Target, a HigA family addiction module antitoxin from Asticcacaulis currens: MERDSAPPIAIAIPGEILLEEFLKPMNIAVEALADQIGHDQCLIDGFIKGQHRLEPDVLISIDRALGLSDGYWSNVQAQHDNHMAKTRSE

Starting binder, a nanobody (VHH): QVQLQESGGGLVQPGGSLRLSCAASGDLSGVTIMGWYRQAPGHQRELVAVKLNEDSTIYTESVKGRFTISRDNARKMVYLQMNSLKPEDTAVYYCNAAIFRISGLRVRSDSYWGQGTQVTVSS

Predicted complex (target, then binder):
């Protein structure tokens, strides 16, 4: 899939990173990941669609399921939050 | 770049067992997740099992309790032990490796596939 280049300095929605860079390359359905980490598929779907944030305990569970360092997803979410707050105030 | 080679397929009777092996070579640096997929004639390729990490494994429902994925990182191998085989398990089985290279918060992902090994379960 071709990615758009040169949007205005956009930080990807954290859930888009999860879907596009992790789940799709592994060919794993969102439902399968949600079941593995013990959370409702709708919660994870909403995160992917940018409809809401996830709480730290959920983010940690995704870190661990994917073998990532603790805090990876919380940092991705925080980076996006800070970017949105900065662009709003400027 | 990564190369994957599957082996261990064959013809087996219902109720039998087979063990598939997948040897990986090339640049496996990064977070590497390996799994097994299958494709029967007239069907799309479907997940069979993926080993996310030492404590986290996903199986498709139809193989739970019968198939076991395992991984030997030192030898760069992933295995699929298939027990209690059924005719509906007949398919070409593919090994997959997804590699995530992370720098700070940026991630680049690549996915690699083997050529497949045929498993046929027939009386």
């Amino acid at each position: 899939m071709e990615r758009d280049s040169a949007p205005p300095i956009a930080i990807a929605i954290p859930g888009e990173i999860l879907l596009e860079e992790f789940l799709k390359p592994m060919n794993i359905a969102v439902e399968a990941l949600a079941d593995q980490i013990g959370h409702d598929q709708c919660l994870i779907d909403g995160f992917i669609k940018g409809q809401h944030r996830l709480e730290p305990d959920v983010l940690i569970s995704i870190d661990r399921a994917l073998g990532l360092s603790d805090g990876y997803w919380s940092n991705v979410q925080a980076q996006h939050d800070n970017h949105m707050a900065k662009t709003r105030s400027e | 770049q990564v190369q994957l080679q599957e082996s261990g397929g064959g013809l087996v009777q219902p109720g039998g067992s087979l063990r598939l092996s997948c040897a990986a070579s090339g640049d496996l640096s990064g977070v590497t997740i390996m799994g097994w997929y299958r494709q029967a004639p007239g069907h799309q390729r479907e997940l069979v099992a993926v080993k996310l990490n030492e404590d986290s494994t996903i199986y498709t429902e139809s193989v739970k309790g019968r198939f076991t994925i395992s991984r030997d990182n030192a030898r760069k191998m992933v295995y699929l032990q298939m027990n209690s085989l059924k005719p509906e398990d007949t398919a070409v089985y593919y090994c997959n490796a997804a590699i995530f290279r992370i720098s700070g918060l940026r991630v680049r992902s690549d996915s690699y596939w083997g050529q497949g090994t045929q498993v046929t379960v027939s009386s």

The site is mostly helical. It includes the target's Glu21, Phe22, Pro25 and Met26, a loop carrying Asn27 and Ile28, then Ala32 and Gln36, the stretch from Arg64 to Leu68, and a helix face running from Tyr72 to Gln79.

Numbering is sequential along each chain, not by an antibody scheme. Replaced residues always belong to the binder, and the residues they touch belong to the target. All structures and binding effects here are computed, not measured in a laboratory.

## Step 1: CDR2 and CDR3

Q: Leu52 rests against target Met26 and Ala65, Thr57 grazes Gln36, and Ser109 hydrogen-bonds to Glu21 and touches Pro25. What does Leu52Ile/Thr57Tyr/Ser109His do to the starting design?

A: Predicted affinity decreases. The variant has no reliable modelled placement, so its contacts are unknown and no single replacement can be blamed. The starting design stays.

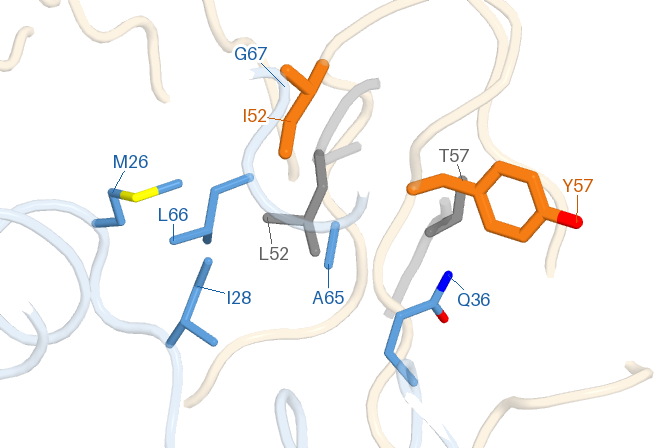
Leu52Ile and Thr57Tyr near target Met26, Gln36 and Ala65, with old side chains gray, new ones orange and target residues blue. Dashes in these pictures mark polar contacts in a single prediction; a bond that most other predictions lack is treated as absent in the text.

## Step 2: Position 98

Q: Ala98, in CDR3, only just reaches target Pro25 and Met26. What follows from Ala98Phe?

A: A large predicted gain, making this the best design so far. The ring packs against both residues, probably filling nonpolar space that a methyl group leaves empty. Binder Tyr37 also gains contact with Met26, although binder Ser109 gives up its hydrogen bonds to Glu21.

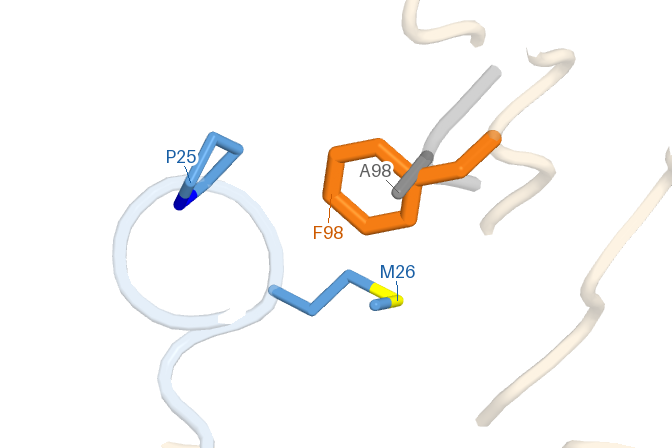
Ala98Phe beside target Pro25 and Met26.

## Step 3: Position 109

Q: Ser109 now has no lasting contact with the target. Does Ser109Thr make a difference?

A: Predicted affinity is essentially unchanged, so serine stays. Threonine hydrogen-bonds to the backbone of target Glu21, but the bond may do little more than replace one with water.

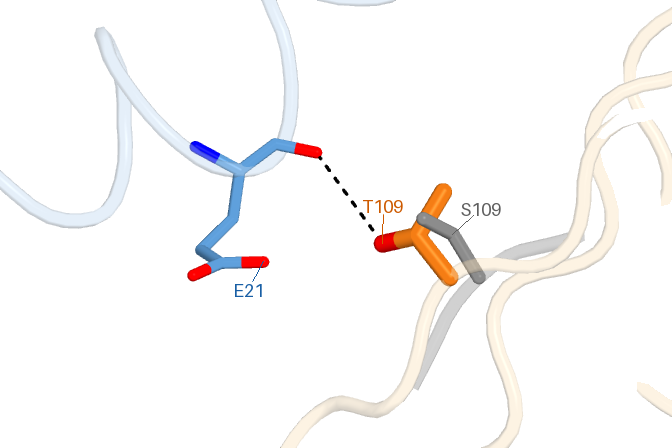
Ser109Thr beside target Glu21.

## Step 4: Positions 56 and 107

Q: Ser56 hydrogen-bonds to target Gln36 and the Ala65 backbone, while Val107 lies against Glu21 and Phe22. How does Ser56Arg/Val107Arg fare?

A: The predicted loss is large, and the pair is dropped. No dependable binding geometry emerges. Long, charged arginine may be too bulky where serine sits close to the backbone, or too polar beside Phe22; either could be responsible.

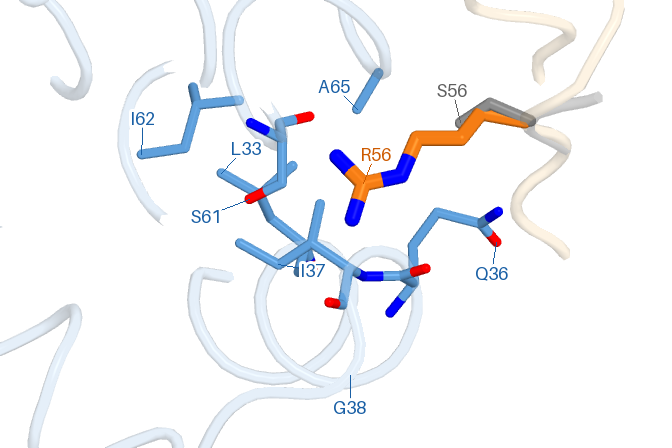
Ser56Arg, laid onto the earlier design's pose, near target Leu33, Gln36 and Ala65.

## Step 5: Positions 33 and 105

Q: Ile33 touches target Met26. Leu105 packs along Tyr72, Asn75, Val76 and Gln79, and its backbone hydrogen-bonds to Tyr72. What about Ile33Leu/Leu105Val?

A: Predicted affinity decreases, and neither is kept. Leu33 still meets Met26, and Val105 keeps the hydrogen bond but stops packing against Tyr72. Binder Val50 and Leu52 lose contact with target Ile28 and Met26 respectively, suggesting a disturbed fit.

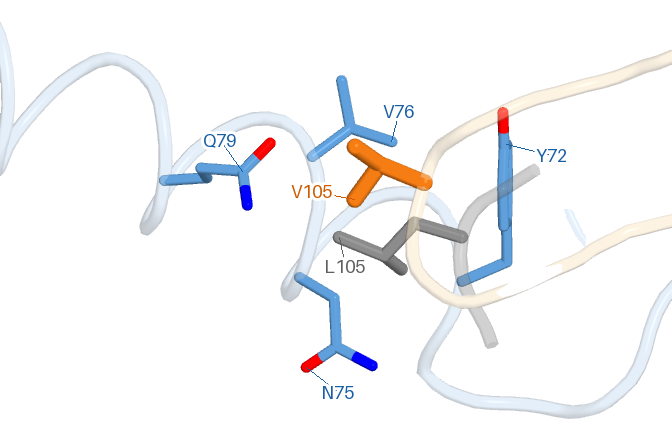
Leu105Val beside target Tyr72, Asn75, Val76 and Gln79.

## Step 6: Position 33

Q: Ile33, in CDR1, sits against target Met26. What does Ile33Leu do alone?

A: It brings a large predicted loss and is discarded. Leucine still touches Met26, but binder Leu52 again loses that contact. Moving the side chain's branch point probably upsets the packing around the methionine. The milder loss in step 5 suggests that Val105 was not the problem there.

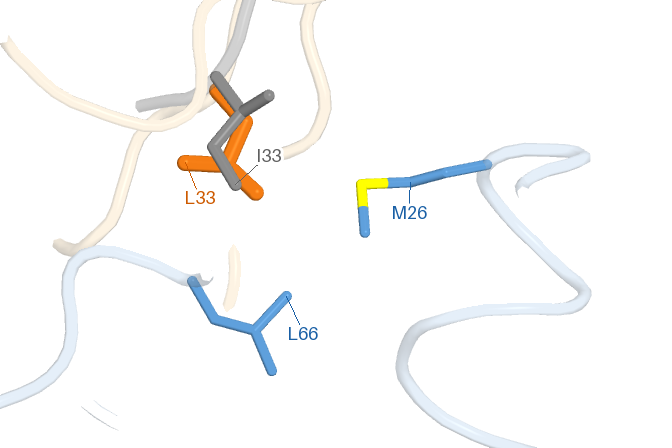
Ile33Leu near target Met26 and Leu66.

## Step 7: Positions 53 and 98

Q: Asn53 hydrogen-bonds to the backbone of target Arg64 and Ala65, and Phe98 covers Pro25 and Met26. How does Asn53Ser/Phe98Val compare?

A: The result is a predicted loss, so both are set aside. Ser53 bonds only to Arg64, and Val98 reaches the same partners as the ring with less surface to offer. Reduced packing would fit step 2, but the two effects are not separated.

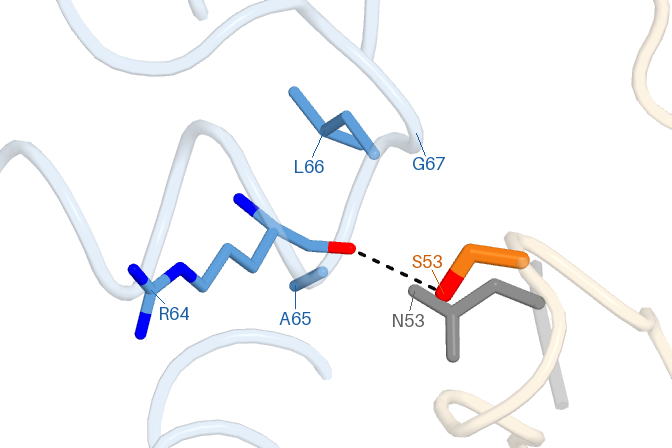
Asn53Ser beside the target stretch from Arg64 to Gly67.

## Step 8: Position 53

Q: The amide of Asn53 bonds to the target backbone at Arg64 and Ala65. What happens with the similarly sized, nonpolar Asn53Leu?

A: Predicted affinity decreases, and asparagine remains. Leucine lies against Gly67, but its side chain cannot hydrogen-bond, and binder Ser56 also loses its bond to Ala65. This stretch of backbone seems to need polar partners.

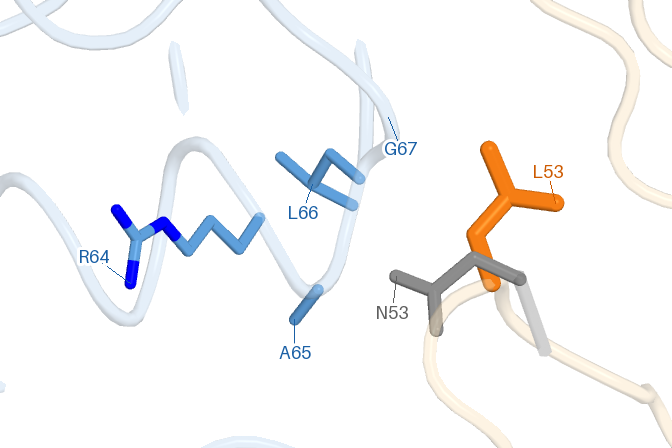
Asn53Leu beside target Arg64, Ala65, Leu66 and Gly67.

## Step 9: Positions 58 and 98

Q: Ile58 packs against target Ile28 and Ala32, and Phe98 against Pro25 and Met26. What comes of Ile58Lys/Phe98Tyr?

A: Predicted affinity decreases sharply, and the variant is dropped. Its position on the target is uncertain. Both replacements bring polar groups to largely nonpolar contacts, where shedding water could be costly, but their shares are unknown.

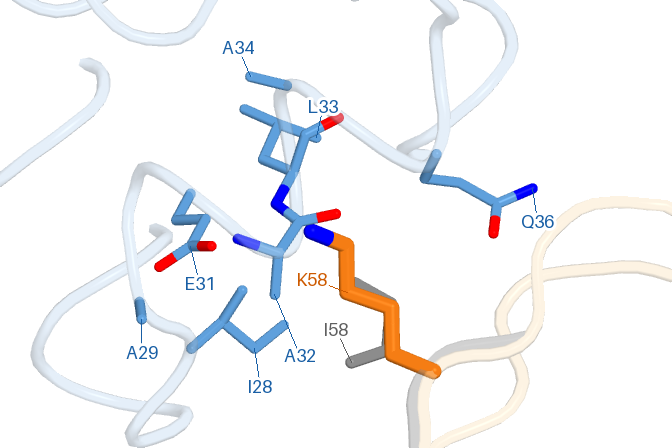
Ile58Lys, laid onto the earlier design's pose, near target Ile28, Ala32 and Gln36.

## Step 10: Positions 53 and 107

Q: Asn53 bonds to the backbone of target Arg64 and Ala65, and Val107 touches Glu21 and Phe22. What is the effect of Asn53Lys/Val107Leu?

A: Predicted affinity holds level, and the pair is not adopted. Lys53 lies along Leu66 and Gly67 and bonds to Ala65 backbone to backbone, while Leu107 keeps valine's partners. That bond may supply what Leu53 lacks, though the replacements could also offset each other.

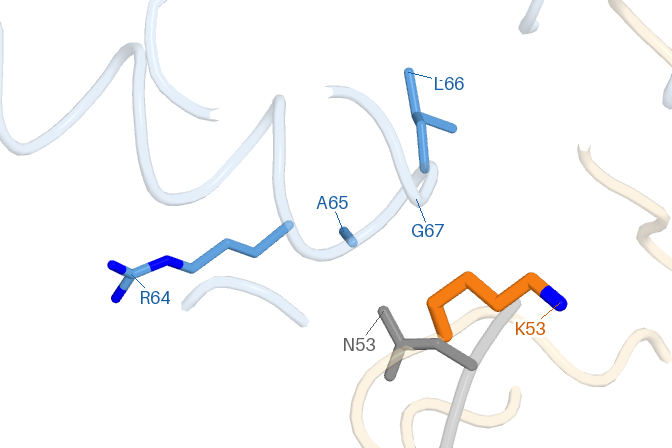
Asn53Lys beside target Ala65, Leu66 and Gly67.

## Step 11: Positions 31 and 105

Q: Val31, in CDR1, touches target Leu68, and Leu105 lies along the helix from Tyr72 to Gln79. Where does Val31Arg/Leu105Val lead?

A: To a predicted gain, and both enter the best design so far. Arg31 hydrogen-bonds to the Gly67 backbone. Val105 keeps its backbone bond to Tyr72 and packs against Asn75, Val76 and Gln79. Arginine's reach and hydrogen-bond donors plausibly suit the target loop, but the gain belongs to the pair.

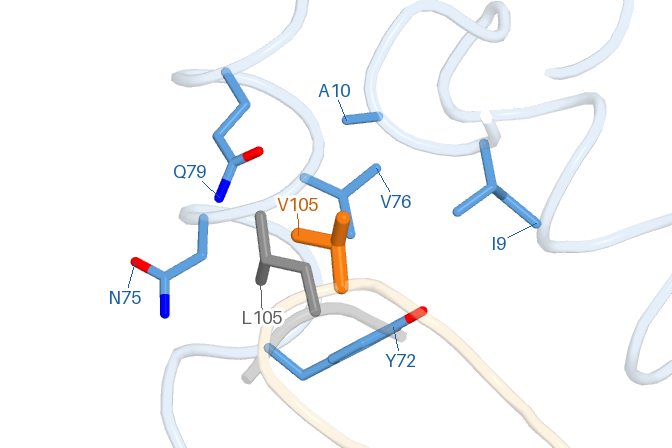
Leu105Val near target Tyr72, Asn75, Val76 and Gln79.

## Step 12: Position 52

Q: Leu52 now sits among target Met26, Ala65 and Leu66. What does Leu52Tyr do?

A: It causes a large predicted loss, so leucine stays. The binder has no well-defined modelled position. A rigid ring with a hydroxyl probably fits poorly into this confined, nonpolar space.

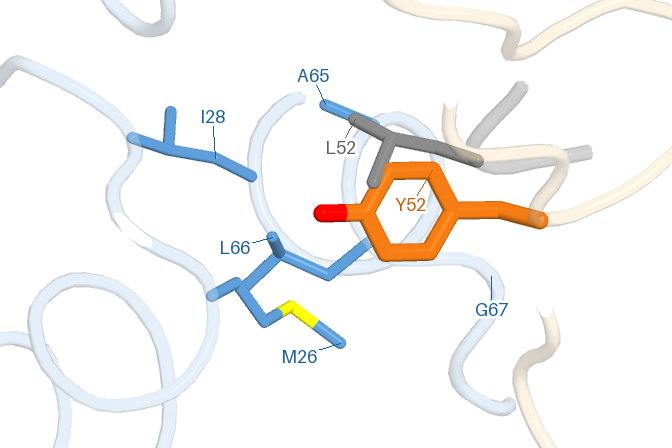
Leu52Tyr near target Met26, Ala65 and Leu66.

## Step 13: Position 102

Q: Ile102, in CDR3, rests on target Tyr72. How does Ile102Leu fare?

A: There is no clear change in predicted affinity, and isoleucine is retained. Leucine also packs against Tyr72. Unlike position 33, this spot appears to accept either branching pattern.

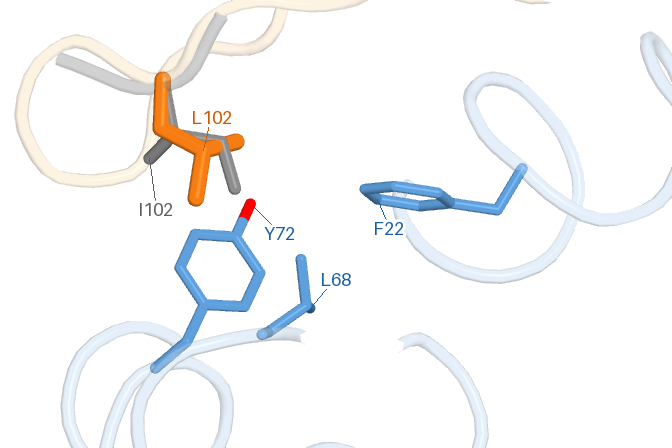
Ile102Leu near target Phe22, Leu68 and Tyr72.

## Step 14: Position 104

Q: Gly104 makes only glancing contact with target Tyr72. What follows from Gly104Val?

A: Predicted affinity decreases, so glycine remains. Valine merely brushes Ile9 and Gln79, while binder Val105 loses its backbone bond to Tyr72 and its packing against Val76. Glycine probably permits a loop shape that valine resists.

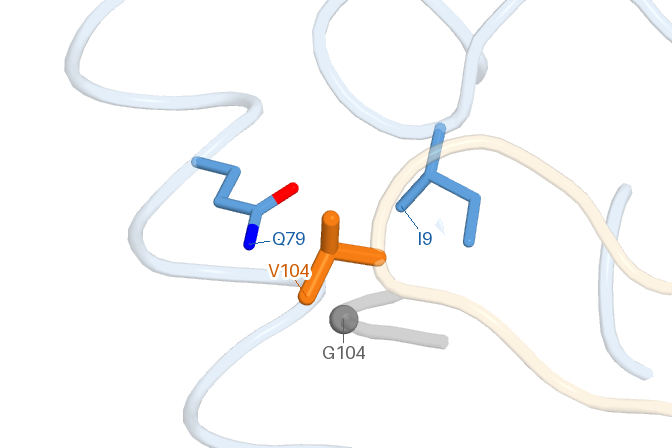
Gly104Val near target Ile9 and Gln79.

## Step 15: Positions 53, 100 and 110

Q: Asn53 bonds to the target backbone at Arg64 and Ala65, Phe100 packs against Phe22 and Leu68, and Asp110 has no consistent partner. What does Asn53Ser/Phe100Ala/Asp110Ser do?

A: Predicted affinity increases, and all three join the best design so far. Ser53 bonds to both Arg64 and Ala65, Ala100 still touches Phe22, and Ser110 makes no lasting contact. Binder Phe98 now reaches Phe22 and binder Arg31 reaches Leu68, perhaps using room freed by the lost ring. No replacement can be credited alone.

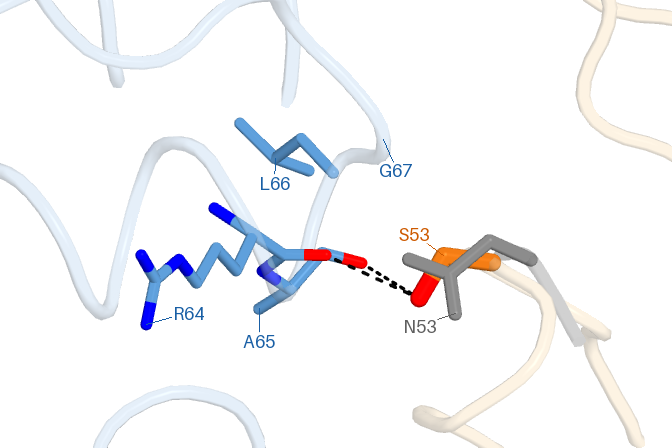
Asn53Ser beside target Arg64, Ala65, Leu66 and Gly67.

## Step 16: Position 52

Q: Leu52 now packs against target Met26. What does Leu52Ile do by itself?

A: It gives a predicted loss and is not kept. Isoleucine touches Ala65 and Leu66 instead of Met26, and binder Arg31 stops packing against Gly67 and Leu68. Together with step 12, this suggests that leucine's particular shape matters here.

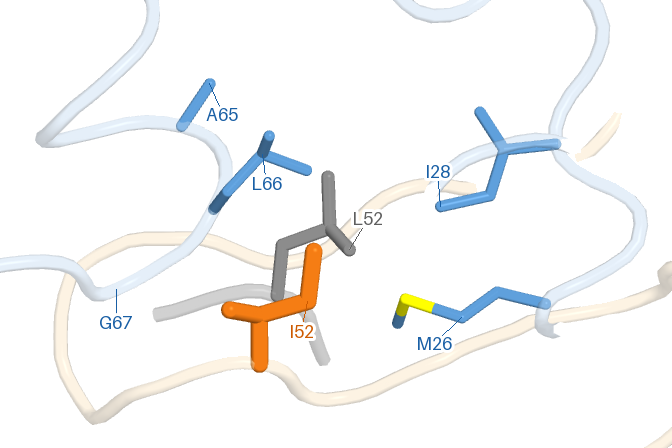
Leu52Ile near target Met26, Ala65 and Leu66.

## Step 17: Positions 106 and 109

Q: Arg106 has no persistent target contact, and Ser109 skims Glu21. What comes of Arg106Tyr/Ser109Thr?

A: Predicted affinity stays about the same, and neither is carried forward. Tyr106 grazes Gln79, while Thr109 packs against and hydrogen-bonds to Glu21. As in step 3, a bond to this residue seems to add little.

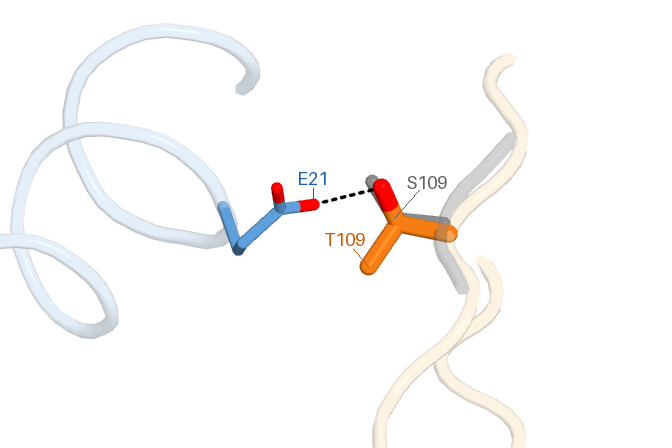
Ser109Thr next to target Glu21.

## The final design

The best design overall comes from step 15 and carries Val31Arg/Asn53Ser/Ala98Phe/Phe100Ala/Leu105Val/Asp110Ser. It shows a large predicted gain over the start, with a confidently modelled interface.

Final sequence: QVQLQESGGGLVQPGGSLRLSCAASGDLSGRTIMGWYRQAPGHQRELVAVKLSEDSTIYTESVKGRFTISRDNARKMVYLQMNSLKPEDTAVYYCNAFIARISGVRVRSSSYWGQGTQVTVSS

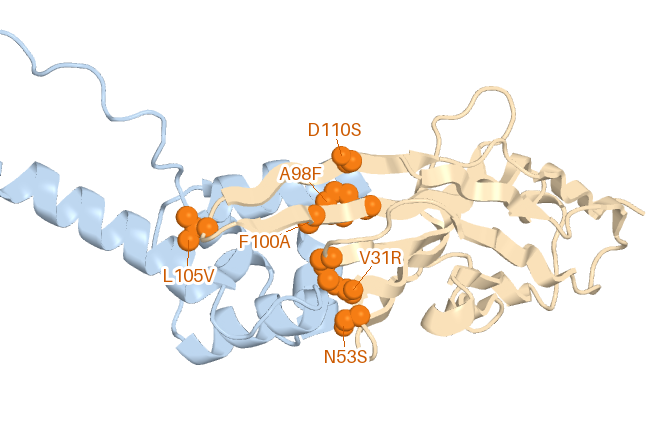
The whole final complex, with the target pale blue, the binder pale orange and side chains that differ from the start as orange spheres.

## What this target wants

The predictions favor close nonpolar packing around target Phe22, Pro25 and Met26. Binder Phe98 covers all three and is the clearest single improvement. Binder Ile33 and Leu52 also meet Met26, where even exchanging leucine and isoleucine brings a predicted loss. Binder Tyr37 bonds to the Met26 backbone, Ala100 and Val107 touch Phe22, and Val50 and Ile58 cover Ile28.

Along the target backbone from Arg64 to Gly67, the predictions favor hydrogen-bonding partners, supplied by binder Arg31, Ser53 and Ser56. At target Tyr72, they favor isoleucine or leucine at binder position 102, and glycine at 104, which appears to let residue 105 make its backbone bond.

They disfavor tyrosine at binder position 52, leucine at 53 and valine at 104. Charged side chains at 56, 58 or 107 and tyrosine at 98 also look risky, though these appear only in combinations. Extra hydrogen bonds to target Glu21 from position 109 bring no clear predicted gain.